Scientist: The target is a baseplate assembly protein, with this sequence: MSKTIRVMDRVTGEWLDGIDSLRQRLADCLSFPKGSLVGRRNYGADLIALLDRNMSPSFTMDAFMIISEAIAEPDNGVSDFVLDQVGISSAGENWLELVIVGTWLPNDEETTMEGLKIGGN

The starting binder is a nanobody: EVQLVESGGGVVQPGGSLRLSCAASGFPVGDHLMYWYRQAAGIERELIASISPGGSIDYADSVKGRFTISRDNSENTMYLQMNSLRAEDTGLYYCVKVIPFVGRGGGLGEPGHWGQGTLVTVSS

Computed backbone of the complex, before any changes:
């Protein structure tokens, strides 16, 4: 039996399971700068730092590398997912919207998460 | 619904100028990576210019110094100013809304939504 990770929905207060849980856990850790959470120094990602740069062709490569390293970090709590692809579907002054493609390990199926908002709040 | 409508193509003599427009609806052009492509008969499509949400611009070597990409976010329109046109610039010109992807093992395609194109003919 595959173990799943439950989290509480930030907005509704209800428990999230499965892909909905993964989606929130990933958006949260990608939005937090590394070292900014007291007691969890390895939590987060340096993805926010890219928002200060002009978007160039290498921007997407750098985003992929940062997201890949964040997913591999056990303290981020997304080890149930294996990253395959990152797309940048839109961007603004202080936010990114991502398409994340990979494999959710509990069911070993390809998963595409569209509309994943990073930053802006 | 995403729509892209190119206009401004026509017939021009070598050395002439044209300004192409890409009117967008269904999304704000300023939030997306936008490309101009062209395609001559019997040739693969060529990426000629790009503009990013942050305003970074890139050109193919074949058009550098002659073409200028720009956008007007309040009119939701992207432009391509084409100067010093040559016979080899003849072709269909497309604007594209792009989602750049990178994956395991290197570069992946850049899927996009394409307009129908506007024809540019440079003839002597």
């Amino acid at each position: 039996m595959s173990k799943t990770i439950r989290v509480m929905d930030r907005v509704t207060g209800e428990w999230l399971d499965g892909i909905d849980s993964l989606r929130q856990r990933l958006a949260d850790c990608l939005s937090f700068p590394k070292g900014s959470l007291v007691g969890r120094r390895n939590y987060g990602a340096d993805l926010i730092a890219l928002l200060d740069r002009n978007m160039s062709p290498s921007f997407t490569m750098d985003a992929f590398m940062i997201i890949s390293e964040a997913i591999a970090e056990p303290d981020n709590g997304v080890s149930d997912f294996v990253l395959d692809q990152v797309g940048i579907s839109s961007a603004g002054e202080n936010w990114l919207e991502l398409v994340i493609v990979g494999t959710w390990l509990p069911n070993d199926e390809e998963t595409t998460m569209e509309g994943l908002k990073i930053g802006g709040n | 619904e995403v729509q892209l409508v190119e206009s401004g193509g026509g017939v021009v003599q070598p050395g002439g100028s044209l300004r192409l427009s890409c009117a967008a609806s269904g999304f704000p052009v300023g939030d997306h990576l936008m490309y101009w492509y062209r395609q001559a008969a019997g040739i693969e499509r060529e990426l000629i210019a790009s503009i990013s949400p942050g305003g970074s611009i890139d050109y193919a070597d074949s058009v550098k110094g002659r073409f200028t990409i720009s956008r007007d976010n309040s009119e939701n329109t992207m432009y391509l100013q084409m100067n010093s046109l040559r016979a080899e610039d003849t072709g269909l010109y497309y604007c594209v809304k792009v989602i750049p992807f990178v994956g395991r093992g290197g570069g992946l395609g850049e899927p996009g939504h394409w307009g129908q194109g506007t024809l540019v003919t440079v003839s002597s």

How does it sit on the target?

Colleague: Every structure and binding effect here is computed, not measured. Numbering runs sequentially along each chain, without an antibody scheme.

The binder's CDR3 loop lies along a target strand, with backbone hydrogen bonds from Pro100 to target Ile88 and from Val102 to target Val86. Binder Ile99 and Phe101 cover that strand, while Arg104 hydrogen-bonds to the backbone of target Leu83 and Asp84 and forms a salt bridge with the latter. In CDR1, Asp31 meets target Ala91 and Trp95, and His32 meets target Ser89 and Ser90. In CDR2, Pro53 rests against target Met55 and Ala91. This design is our initial reference.

Scientist: What does the binder mutation p.Asp31Thr do in CDR1?

Colleague: Predicted affinity rises sharply. Threonine keeps aspartate's backbone hydrogen bond to target Ala91 and its contact with Trp95, and also nestles against Ala91. A less polar, uncharged side chain probably suits these nonpolar neighbours. Binder Arg104 loses its backbone bond to target Asp84, but this mutant becomes the reference.

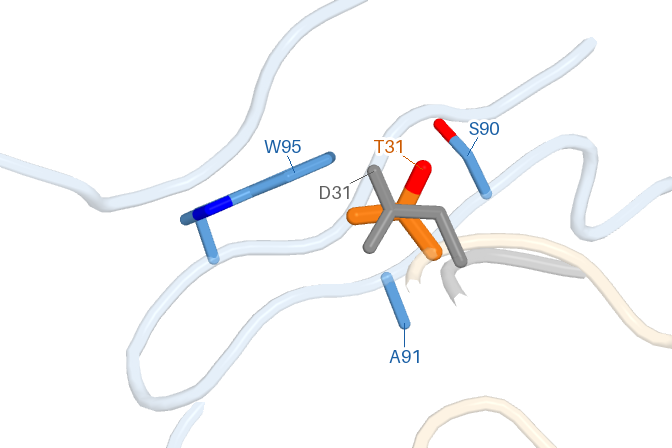
The p.Asp31Thr site, with the old side chain gray, the new one orange, and target Ser90, Ala91 and Trp95 blue. Throughout, dashed lines are the polar contacts of just the one model drawn; some don't hold up in repeat predictions, and the text doesn't count them.

Scientist: And p.Thr31Ser, at the same position?

Colleague: Computed binding goes down. Serine retains the backbone bond and the contact with target Trp95, but loses the packing against Ala91, plausibly because it lacks threonine's methyl group. A salt bridge from binder Arg104 to target Asp84 does not compensate.

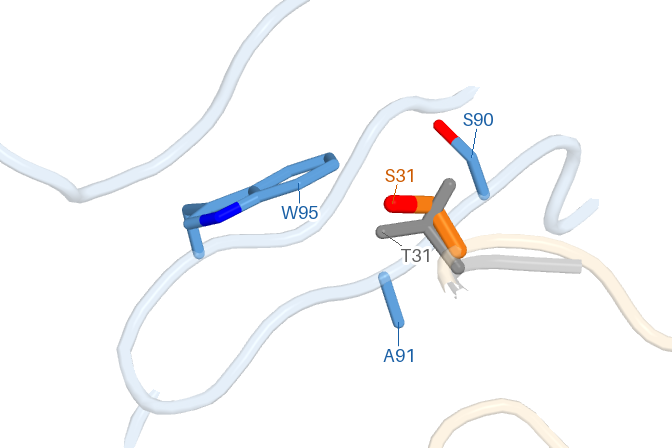
The p.Thr31Ser mutation beside target Ser90, Ala91 and Trp95.

Scientist: What about p.Gly106Phe in CDR3?

Colleague: The modelled interaction gets much weaker. Glycine only grazes target Met61, and phenylalanine merely brushes target Gln85. Meanwhile, packing is lost between binder Thr31 and target Ala91, and between binder Leu108 and target Gln85. The loop may need glycine's small size or flexibility.

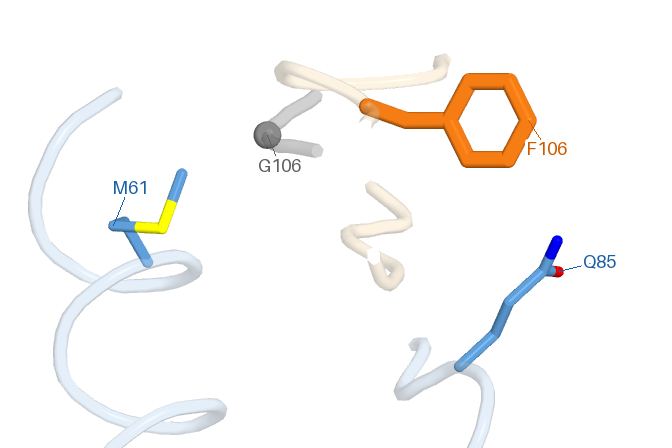
The p.Gly106Phe mutation with target Met61 and Gln85.

Scientist: How does p.Ser56His in CDR2 fare?

Colleague: Predicted affinity is essentially unchanged. Serine lies against target Asn54, whereas histidine finds no lasting partner, suggesting that this contact matters little. The reference keeps serine.

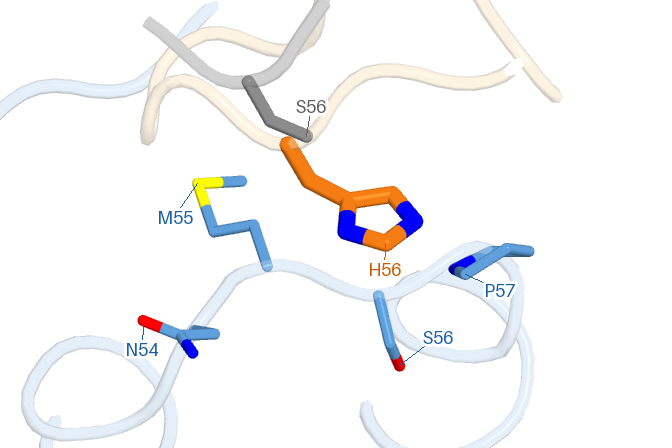
The binder's p.Ser56His mutation near target Asn54, Met55, Ser56 and Pro57.

Scientist: Back in CDR3, what happens with p.Pro100Trp?

Colleague: Computed binding goes down steeply. Proline both sits against target Ile88 and shares a backbone hydrogen bond with it. With tryptophan, the binder cannot be placed reliably. Exchanging a compact, rigid residue for such a bulky one may disrupt the pairing with the strand.

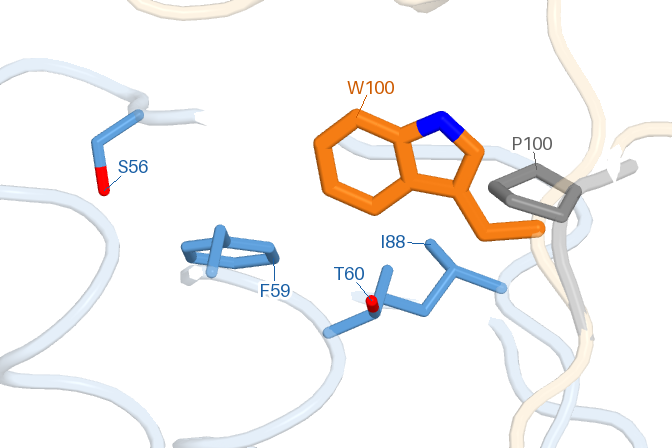
The p.Pro100Trp site with target Ser56, Phe59, Thr60 and Ile88.

Scientist: How does p.Thr31Val in CDR1 compare with the reference?

Colleague: Predicted affinity decreases greatly. Valine keeps threonine's backbone bond and its contacts with target Ala91 and Trp95, and even adds Ser90, so the contacts don't explain the drop. Since the two residues have similar shapes, threonine's hydroxyl may matter alongside its methyl group.

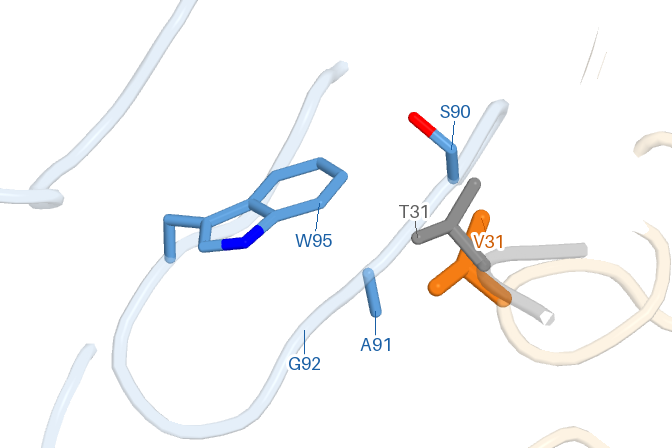
The p.Thr31Val mutation among target Ser90, Ala91, Gly92 and Trp95.

Scientist: What follows from p.Phe101Ser in CDR3?

Colleague: The modelled interaction gets far weaker. Phenylalanine covers target Val86, Gly87 and Val99, while serine touches only Gln85, probably leaving that hydrophobic patch exposed. Binder Thr31 also loses its packing against target Ala91, although binder Arg104 regains its backbone bond to target Asp84.

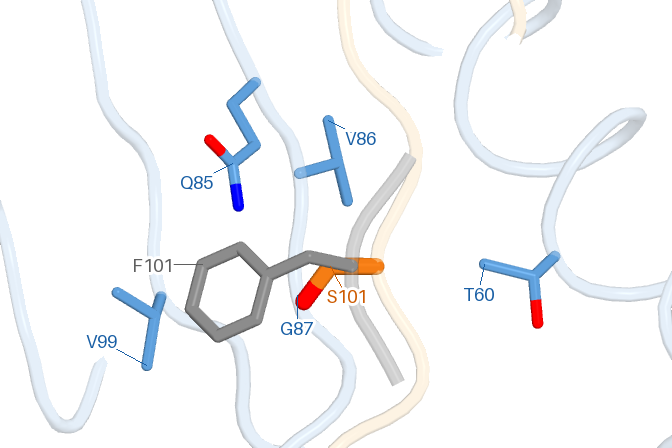
The p.Phe101Ser site with target Thr60, Gln85, Val86, Gly87 and Val99.

Scientist: And next door, p.Val102Thr?

Colleague: Predicted affinity falls. Both residues bond to the backbone of target Val86 and press against Thr60, Met61 and Phe64 on a target helix. Binder Arg104 again recovers its backbone bond to target Asp84. With the contacts preserved, the likely cost is placing a hydroxyl in largely nonpolar surroundings.

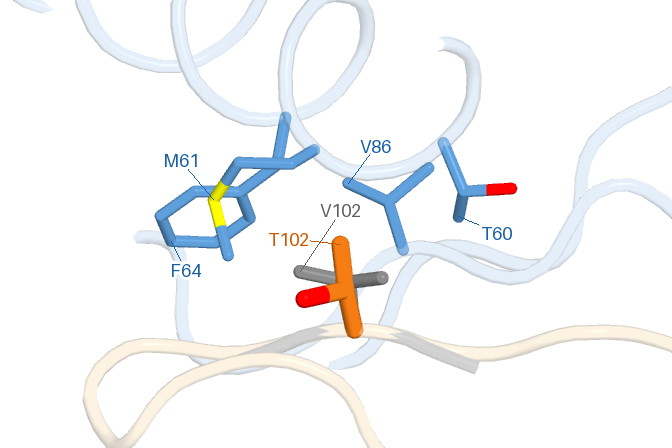
The p.Val102Thr mutation beside target Thr60, Met61, Phe64 and Val86.

Scientist: What does p.Ile99Pro do in the same loop?

Colleague: Computed binding goes down a long way. Isoleucine lies across target Gly87 and Ser89, but the mutant has no dependable bound arrangement. Proline may lose that coverage and also constrain the backbone unfavorably.

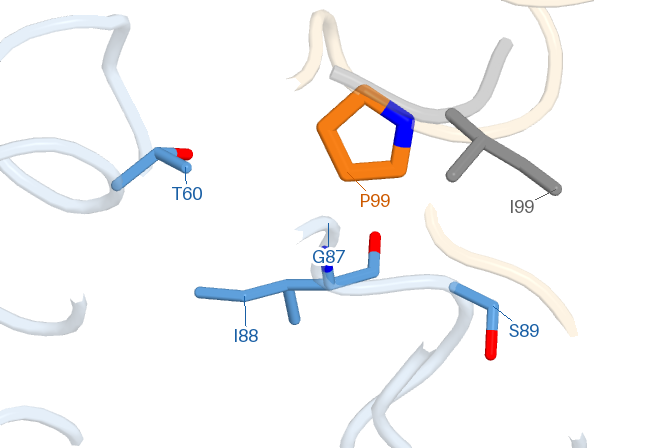
The p.Ile99Pro site with target Thr60, Gly87, Ile88 and Ser89.

Scientist: What about p.Leu33Tyr in CDR1?

Colleague: Predicted affinity increases. Leucine makes no consistent contact, whereas tyrosine reaches target Met55 and Ile88. Its longer aromatic side chain seems to bridge these hydrophobic residues, one on a loop and one on the strand. Tyr33 joins Thr31 in the reference.

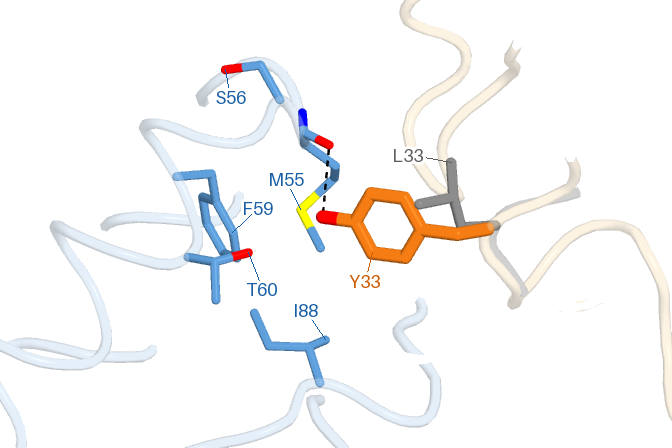
The p.Leu33Tyr mutation with target Met55, Ser56, Phe59, Thr60 and Ile88.

Scientist: How does the CDR3 mutant p.Ile99Glu fare?

Colleague: Its predicted affinity falls sharply. Isoleucine's contacts with target Gly87 and Ser89 give way to a complex too uncertain to interpret. Glutamate's charge is probably costly where a nonpolar side chain otherwise covers the strand.

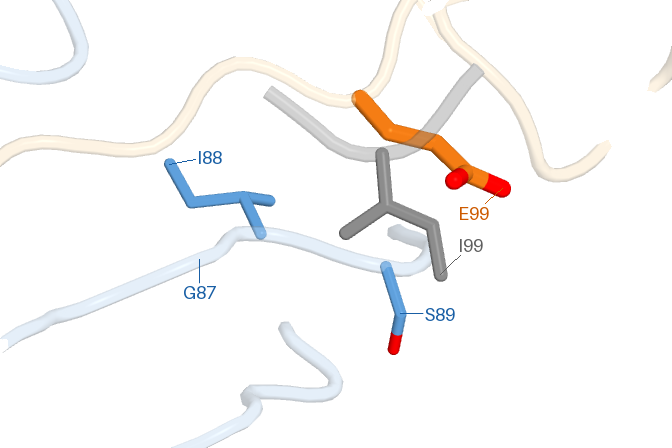
The p.Ile99Glu site beside target Gly87, Ile88 and Ser89.

Scientist: And p.Gly54Leu in CDR2?

Colleague: The modelled interaction gets stronger. Glycine scarcely reaches target Met55, while leucine settles against Leu51, Met55 and Gly92, plausibly burying more hydrophobic surface. Binder Ser56 gains a hydrogen bond to the backbone of target Met55, and binder Pro100 now meets target Thr60, though binder Thr31 loses its packing against target Ala91. Leu54 is carried into the reference.

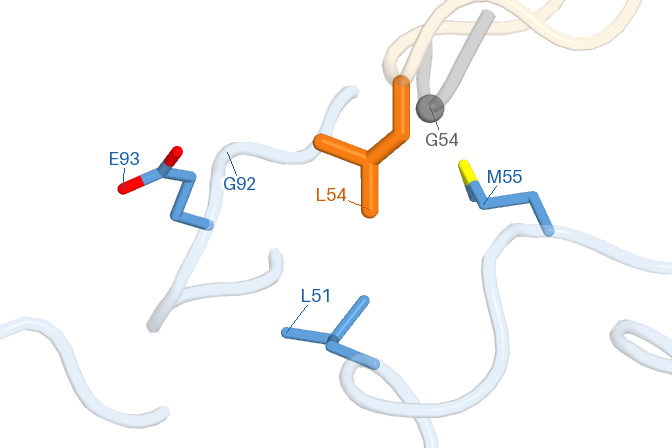
The p.Gly54Leu mutation among target Leu51, Met55, Gly92 and Glu93.

Scientist: What is the effect of p.Ile99Asp in CDR3?

Colleague: Predicted affinity decreases by a wide margin. Where isoleucine rests on target Gly87 and Ser89, aspartate only skims Ile88 and Ser89. Binder Arg104's backbone bond to target Asp84 returns without making up the loss. Together with proline and glutamate, this suggests a need for isoleucine's nonpolar bulk.

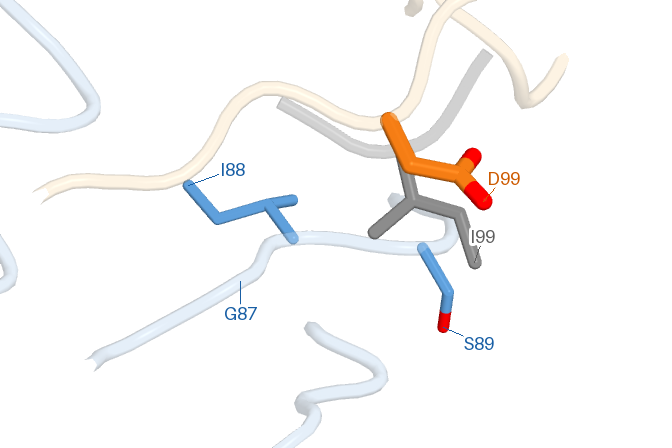
The p.Ile99Asp site with target Gly87, Ile88 and Ser89.

Scientist: What happens with p.His32Leu in CDR1?

Colleague: Computed binding goes down heavily. Histidine leans against target Ser90 in the reference, but with leucine the binder's placement is uncertain. A flat, polar ring may suit this serine-bearing stretch better than a branched hydrocarbon.

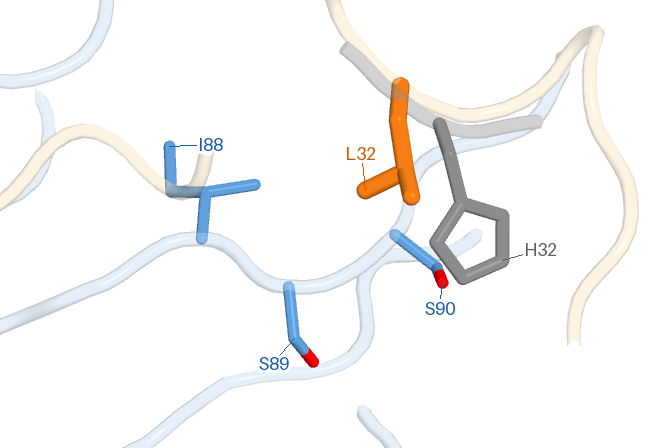
The p.His32Leu mutation near target Ile88, Ser89 and Ser90.

Scientist: And beside it, p.Tyr33Leu?

Colleague: The modelled interaction gets weaker. Restoring leucine removes the contacts with target Met55 and Ile88, supporting the idea that tyrosine's reach still matters with binder Leu54 present. The reference keeps tyrosine.

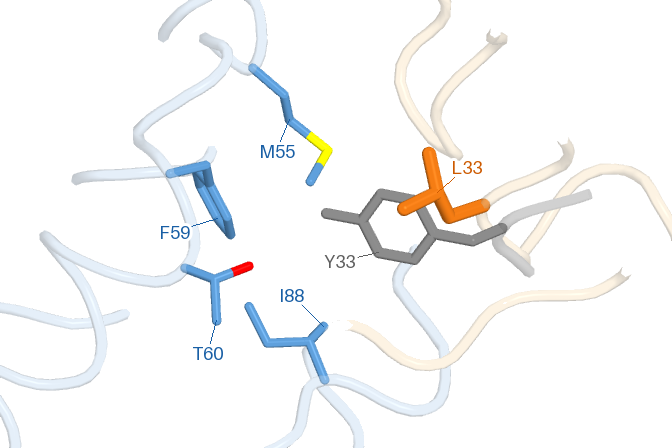
The p.Tyr33Leu site with target Met55, Phe59, Thr60 and Ile88.

Scientist: Which design ranks best overall?

Colleague: The one combining p.Asp31Thr, p.Leu33Tyr and p.Gly54Leu. Its interface is confidently modelled, and its predicted affinity is far above the starting design's. Its sequence is: EVQLVESGGGVVQPGGSLRLSCAASGFPVGTHYMYWYRQAAGIERELIASISPLGSIDYADSVKGRFTISRDNSENTMYLQMNSLRAEDTGLYYCVKVIPFVGRGGGLGEPGHWGQGTLVTVSS

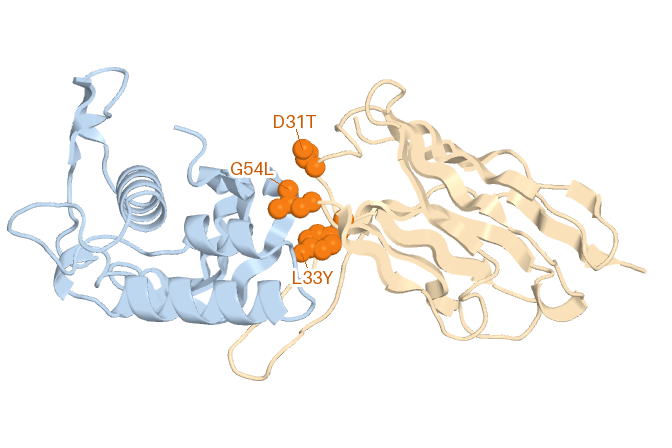
The whole final complex, with the target pale blue, the binder pale orange, and side chains that differ from the start as orange spheres.

Scientist: So what does this target want from a binder?

Colleague: The predictions favor a CDR3 that pairs its backbone with target Val86 and Ile88 and covers the surrounding surface with nonpolar side chains. That means branched Ile99, compact Pro100, aromatic Phe101, and Val102 against the helix, with glycine retained at 106.

In CDR1, they favor threonine's combination of methyl and hydroxyl at 31, histidine at 32, and tyrosine at 33 to reach target Met55 and Ile88. In CDR2, hydrophobic Leu54 extends the coverage around target Met55, while binder position 56 tolerates histidine, at least before Leu54 is added.

They disfavor acidic residues or proline at binder position 99, large aromatics at 100 or 106, small polar residues at 101 or 102, and leucine at 32. Matching shape alone appears insufficient: predicted affinity prefers threonine to valine at 31, yet valine to threonine at 102.